User: What is the target, and where does the binder sit?

Reply: The target is a bacterial ParB/Sulfiredoxin domain-containing protein. Its site combines a helical face with neighbouring strands and loops, and the binder, a 94-residue minibinder, covers it with helices 2 and 3 and the loop between them. The structures and binding changes here are all computed, not measured.

User: Here is the target sequence: MNTKSEKKRKFKFNKKFKPTPIDDGDEIYPNGIFKFNITKLTAHILSNANIFPLEQIDVKDLNVVSTDHLDKTTIKKADISKPIILAEISPGRFNIIDGNHRLEKAHRDGVEKIPAYRVMAEQHLAFLTSEKAYKTYIEYWNSKIDEMD

And the starting binder: RRRRERDRRKRKALRVLAELIRELAQRVKELVEEFGISEEDLKKLVKRVRSSLKILLRYIEDDGDDEFDEDALRSFAREILSEIRDFFKEAAEQ

Here is the predicted structure of the unmutated complex.
Amino acid sequence: MNTKSEKKRKFKFNKKFKPTPIDDGDEIYPNGIFKFNITKLTAHILSNANIFPLEQIDVKDLNVVSTDHLDKTTIKKADISKPIILAEISPGRFNIIDGNHRLEKAHRDGVEKIPAYRVMAEQHLAFLTSEKAYKTYIEYWNSKIDEMD
Amino acid sequence: RRRRERDRRKRKALRVLAELIRELAQRVKELVEEFGISEEDLKKLVKRVRSSLKILLRYIEDDGDDEFDEDALRSFAREILSEIRDFFKEAAEQ
Repeated sequence: MNTKSEKKRKFKFNKKFKPTPIDDGDEIYPNGIFKFNITKLTAHILSNANIFPLEQIDVKDLNVVSTDHLDKTTIKKADISKPIILAEISPGRFNIIDGNHRLEKAHRDGVEKIPAYRVMAEQHLAFLTSEKAYKTYIEYWNSKIDEMD
Repeated sequence: RRRRERDRRKRKALRVLAELIRELAQRVKELVEEFGISEEDLKKLVKRVRSSLKILLRYIEDDGDDEFDEDALRSFAREILSEIRDFFKEAAEQ
């Protein structure tokens, strides 16, 4: 088995890290204590389509967010042809950071696959919104790499 | 004054952490009863959970640029719980 840590490496702490600014109207995605500027991350993905390939992902493989907080009207209006965004939070573990309503609509409509962008940890950690969260994220990621050994 | 307010926030955060540790311990107990697990695998799981909780403790004690956010702590505990569930799923498949 060559799957553990085969493609994943520890991050080196970047002393020059600058938190991503939060402009008026920006959306912040809280993945626990690690808060990302999803507005700026999304713009980055869309401006760099050559390095963020569009994938078709099986709806059944995605964990459904609780529907209690999802707006019913937004689900009905959702355009499931618009790609969702999956972000790698720990090695090999992905969270949906954009498109929860689209995913829920796809589940309800029995759609087998939906389009998605995957963003690896090394690609999205630059969008953390605080230096404290950055420091903690490096420790967290590296501890998860150690657990794979 | 500033030190006192910071200490109050840290004490509140530590109380929330203690609550989350108890909840996680109870969930581990329930999963052990439901699925079983070897003593060796349980020790690995406990070590991993302790590691994640130490990281969270250091985050709480760090006087950096983030404000305490109880919902963020609870969200992080849910991520730990998700990792625990995956650990049991993998162990059961072995």

Binder S75, in helix 3, hydrogen-bonds to the backbone of target G32. How is binding affected by S75->K?

Reply: Negatively, in the prediction. Lysine only grazes target P30 and G32, and the hydrogen bond disappears. A short side chain probably suits this close approach to the target's loop.

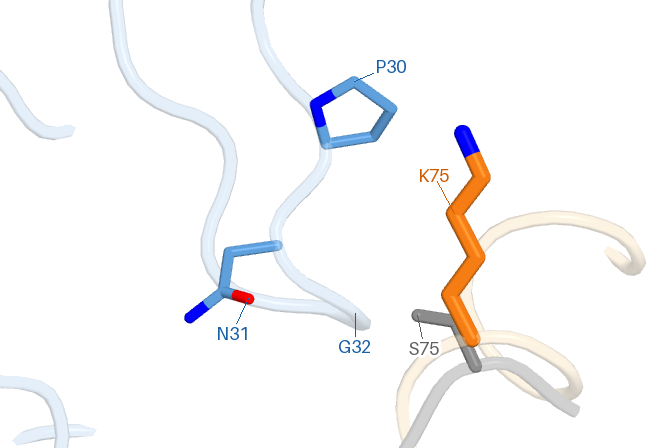
S75->K beside target P30, N31 and G32, with the old side chain gray, the new one orange and target residues blue. These views use one predicted model apiece and draw its polar contacts as dashes; the text goes by what most predictions agree on, which may be fewer bonds.

User: Binder L56, in helix 2, rests against target I33. Does binding drop with L56->Y?

Reply: Yes, predicted binding drops. Tyrosine keeps no lasting contact with the target, so its larger ring may not fit where leucine meets I33.

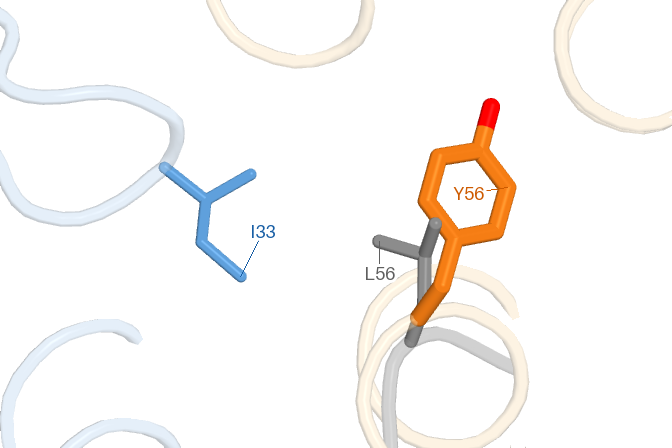
L56->Y with target I33.

User: Binder F76, in helix 3, lies against target F34 and Y140. Is F76->Y worse than the best design so far?

Reply: No, it is predicted to be equivalent, so phenylalanine stays. Tyrosine touches target I33, F34 and Y140, suggesting that either ring serves this hydrophobic patch.

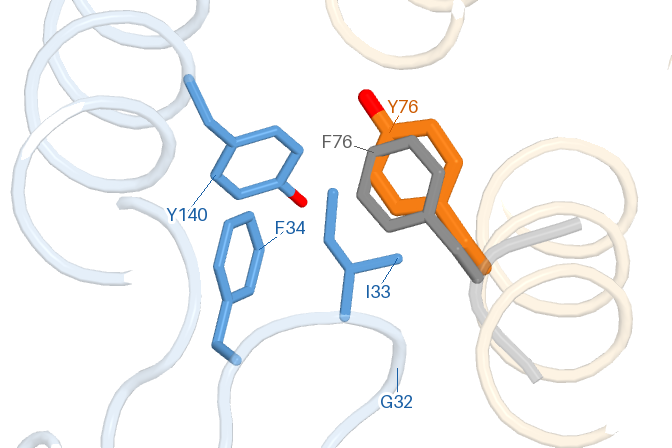
F76->Y among target G32, I33, F34 and Y140.

User: Binder A72, in helix 3, touches target I33. What does A72->Q do to binding?

Reply: It improves predicted binding and is carried forward. Glutamine hydrogen-bonds to the backbone of target G32, while binder D66 gains a salt bridge with target K35. The amide probably helps by reaching a polar backbone group that alanine cannot bond with.

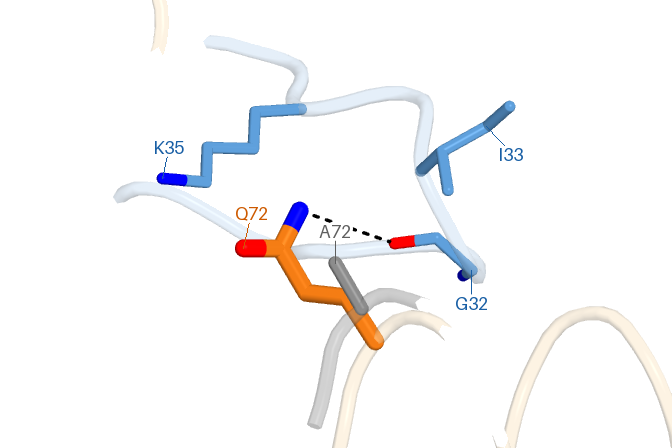
A72->Q near target G32, I33 and K35.

User: Binder I84, in helix 3, has no stable target contact. Does binding fall with I84->L?

Reply: Yes, it is predicted to fall. Leucine also stays off the target, but binder D65 loses its contacts with target E131. Altered packing within the binder might be responsible, though the contacts don't establish that.

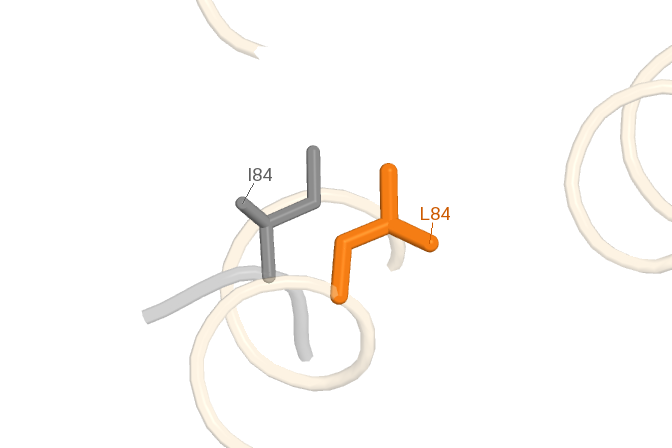
I84->L, with no target residue near enough to draw.

User: Binder K43, in helix 2, also lacks a lasting contact. Is K43->A a weaker binder than the best design so far?

Reply: No, modelled binding is about the same, and lysine stays. Alanine doesn't engage the target either, which likely explains the indifference.

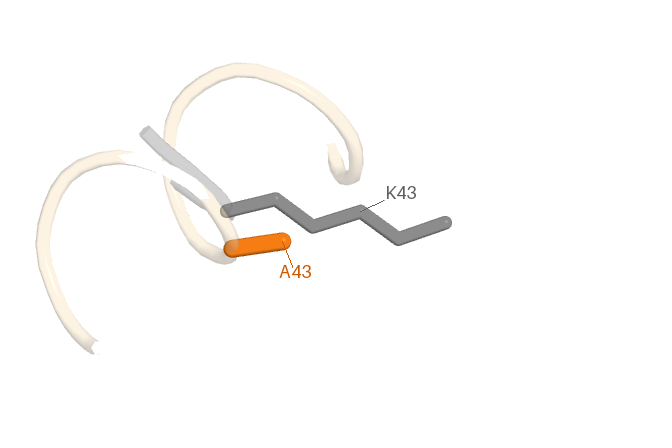
K43->A, with no target residue in drawing range.

User: Binder D65, in the loop, touches target S130 and E131 and hydrogen-bonds to the backbone of E131 and K132, though it lies near E131's like charge. How does binding respond to D65->Y?

Reply: Very negatively, by prediction. Tyrosine finds no stable contact. Binder D62 also stops packing against target K132, and binder D66 loses its bridge to target K35 and its packing against S130. Aspartate's hydrogen bonds seem to anchor the loop, outweighing any repulsion.

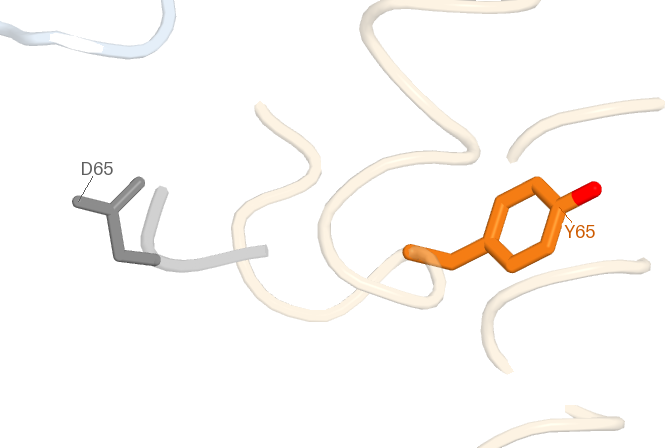
D65->Y, with the old binder laid onto the new pose and no target residue close enough to draw.

User: Binder Q72 hydrogen-bonds to the backbone of target G32. Does binding drop with Q72->I?

Reply: Yes, predicted binding drops sharply. Isoleucine leans on target I33 and K35 but cannot make that bond, and binder D65 loses its bonds to the backbone of target E131 and K132. With alanine and isoleucine both trailing glutamine, polar reach appears more useful here than hydrophobic contact.

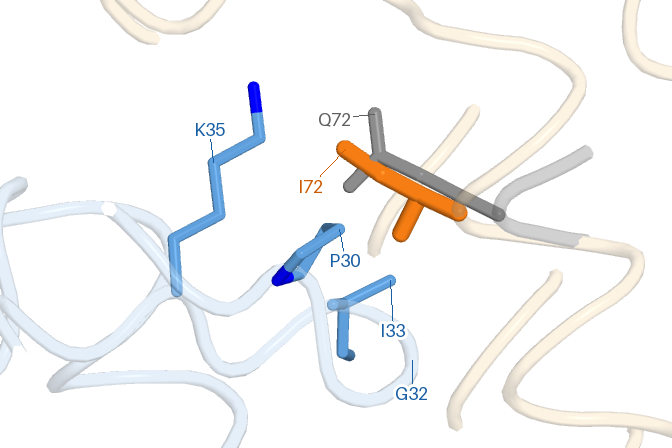
Q72->I beside target P30, G32, I33 and K35.

User: Binder I55, in helix 2, presses against target Y140. Is I55->N worse than the best design so far?

Reply: Yes, it is predicted to bind far worse. The binder can no longer be placed reliably, so its new contacts are unknown. A polar amide is probably a poor replacement for hydrophobic packing against that ring.

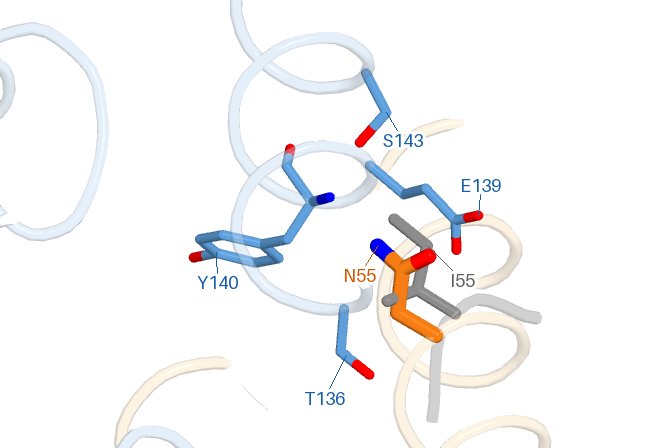
I55->N with target T136, E139, Y140 and S143.

User: In the design carrying Q72, binder F76 touches target I33, F34 and Y140. How is binding affected by F76->Y now?

Reply: It isn't, really, according to the prediction, and phenylalanine stays. Tyrosine keeps the same partners, while binder E79 loses a hydrogen bond to target N95 and binder E83 its packing against target R93. The hydroxyl again seems to offer no net gain.

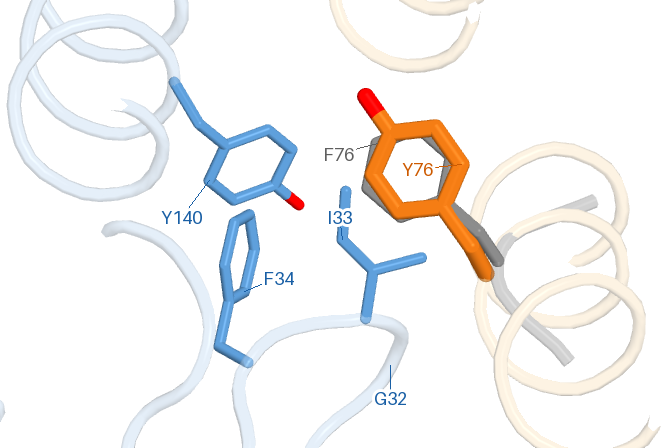
F76->Y shown with target G32, I33, F34 and Y140.

User: Binder Y59, in helix 2, nestles against target I33, K132 and T136, and its backbone hydrogen-bonds to K132. Does binding weaken with Y59->E?

Reply: Yes, it is expected to weaken greatly, and no dependable bound arrangement emerges. Glutamate could in principle pair with target K132, but it likely cannot replace the ring's broad packing surface.

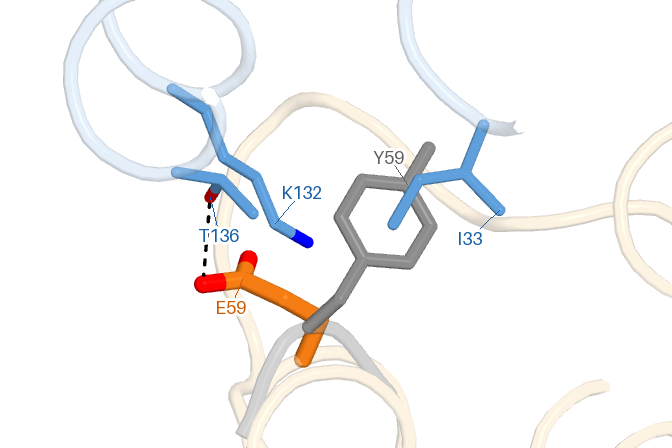
Y59->E near target I33, K132 and T136.

User: Binder Q26, in helix 1, makes no sustained target contact. Is Q26->R worse than the best design so far?

Reply: No, computed binding is equivalent, and glutamine stays. Arginine finds no partner either, presumably because it is too far from the target.

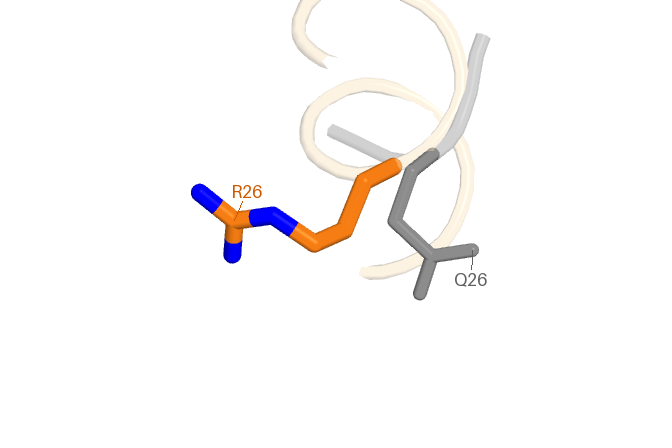
Q26->R, with no target residue close enough to show.

User: Binder S51, in helix 2, just brushes target S143 and E147. What does S51->T do to binding?

Reply: It strengthens predicted binding, so threonine is kept alongside Q72. It only skims target S143, and the contacts don't explain the gain.

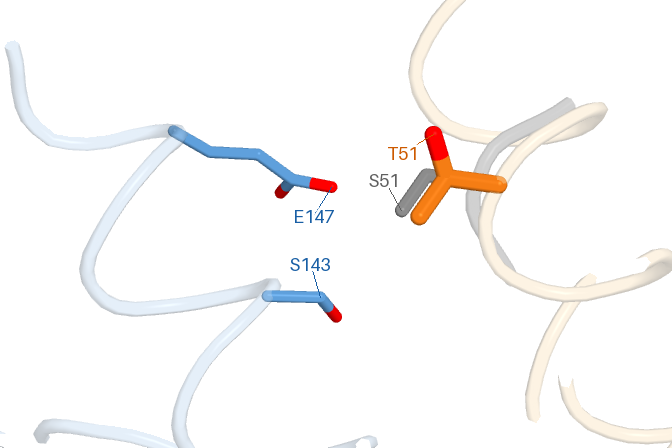
S51->T beside target S143 and E147.

User: Binder E83, in helix 3, touches target R93, hydrogen-bonds to Y140 and forms a salt bridge with K144. Does binding drop with E83->L?

Reply: No, it is predicted to climb, and this becomes the best design so far. Leucine lies against target R93 and K144, giving up those polar bonds, and binder E79 loses its bridge to R93. Arginine and lysine have long hydrocarbon stems, and covering them may be worth more than exposed charge pairs.

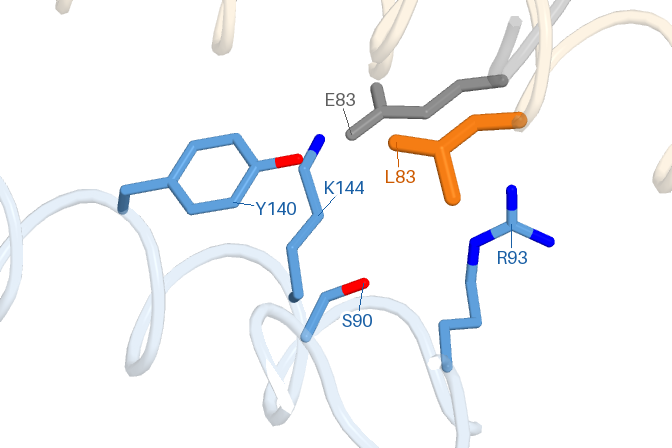
E83->L among target S90, R93, Y140 and K144.

User: Binder Y59 still meets target I33, K132 and T136. Is Y59->F worse than the best design so far?

Reply: Yes, its predicted binding is worse. Phenylalanine preserves the local contacts, but binder D66 and E67 lose their bonds to target K35. Binder Q72 shifts its packing from target P30 to I33, and binder E79 regains its bridge to target R93. The hydroxyl may indirectly support the binder's loop, so a ring alone seems insufficient.

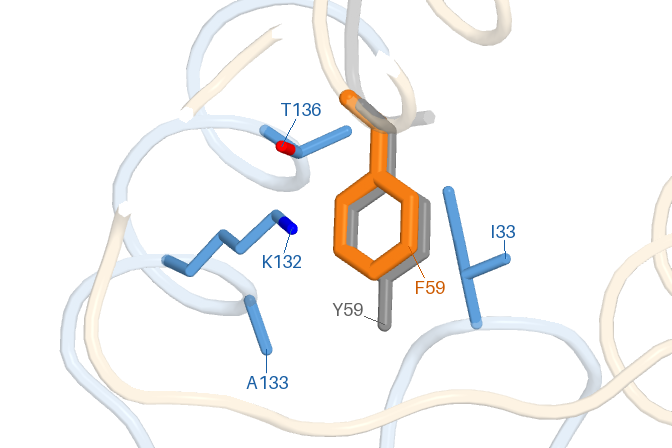
Y59->F with target I33, K132, A133 and T136.

User: Binder R15, in helix 1, has no regular partner on the target. How is binding affected by R15->V?

Reply: Hardly at all, as modelled, so arginine stays. Valine has no partner either, consistent with a position outside the interface.

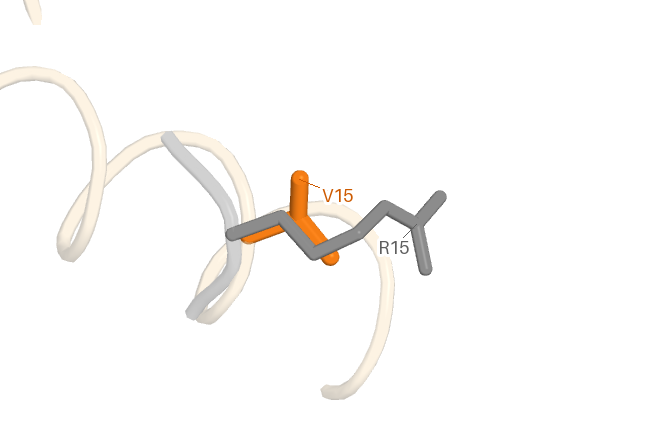
R15->V, with no target residue nearby to draw.

User: Binder F68, in the loop, only grazes target K132. Does binding fall with F68->D?

Reply: Yes, predicted binding falls. Aspartate forms a salt bridge with target K132, and binder E79 regains one with target R93. However, binder D66 stops packing against target S130, and binder Q72 loses its contact with target P30 and its hydrogen bond to G32. The ring may help shape the loop in a way the new bridges cannot make up for.

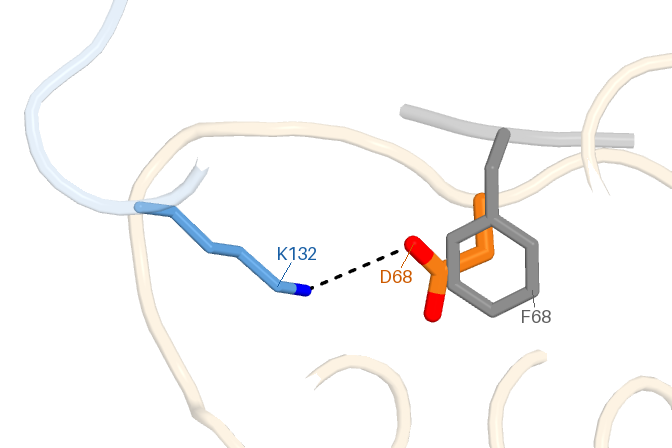
F68->D beside target K132.

User: Which design comes out best overall?

Reply: The one carrying S51->T + A72->Q + E83->L. It is predicted to bind far better than the starting design, and its interface is modelled with confidence.

Its sequence is: RRRRERDRRKRKALRVLAELIRELAQRVKELVEEFGISEEDLKKLVKRVRTSLKILLRYIEDDGDDEFDEDQLRSFAREILSLIRDFFKEAAEQ

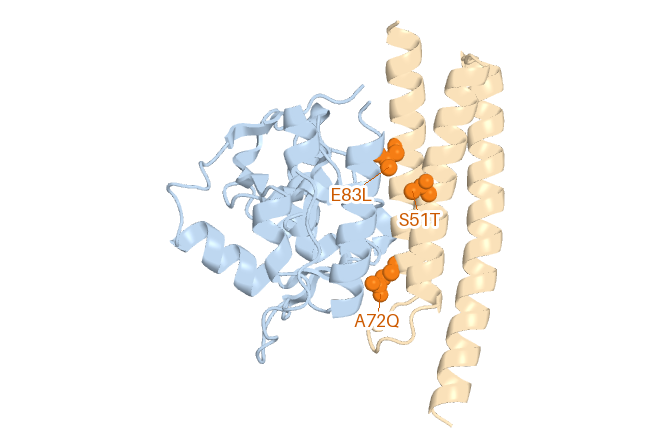
The whole final complex, with the target pale blue, the binder pale orange and the side chains from S51->T + A72->Q + E83->L as orange spheres.

User: What does this target want from a binder?

Reply: The predictions favor a hydrophobic centre, with binder I55, L56, Y59 and F76 covering target I33, F34, T136 and Y140. Aliphatic side chains suit positions 55 and 56, tyrosine suits 59, and either phenylalanine or tyrosine serves at 76. Leucine is preferred to glutamate at 83, against target R93 and K144, and threonine to serine at 51, for unclear reasons.

Around that centre, they favor polar side chains that reach the target's backbone, notably binder Q72 and S75 at target G32. Aspartate is much preferred to tyrosine at binder position 65, although its contacts are not among the steady ones in the final model. Binder R58, D66 and D86 pair with target E139, K35 and R93 respectively, but no substitution tests them directly.

The predictions argue against asparagine at binder position 55, tyrosine at 56, isoleucine at 72 and lysine at 75. They also favor keeping binder F68 and I84, which seem to matter despite little or no target contact, while the substitutions at 15, 26 and 43 make little difference. An added salt bridge is no assurance of better predicted binding when it costs packing or hydrogen bonds nearby.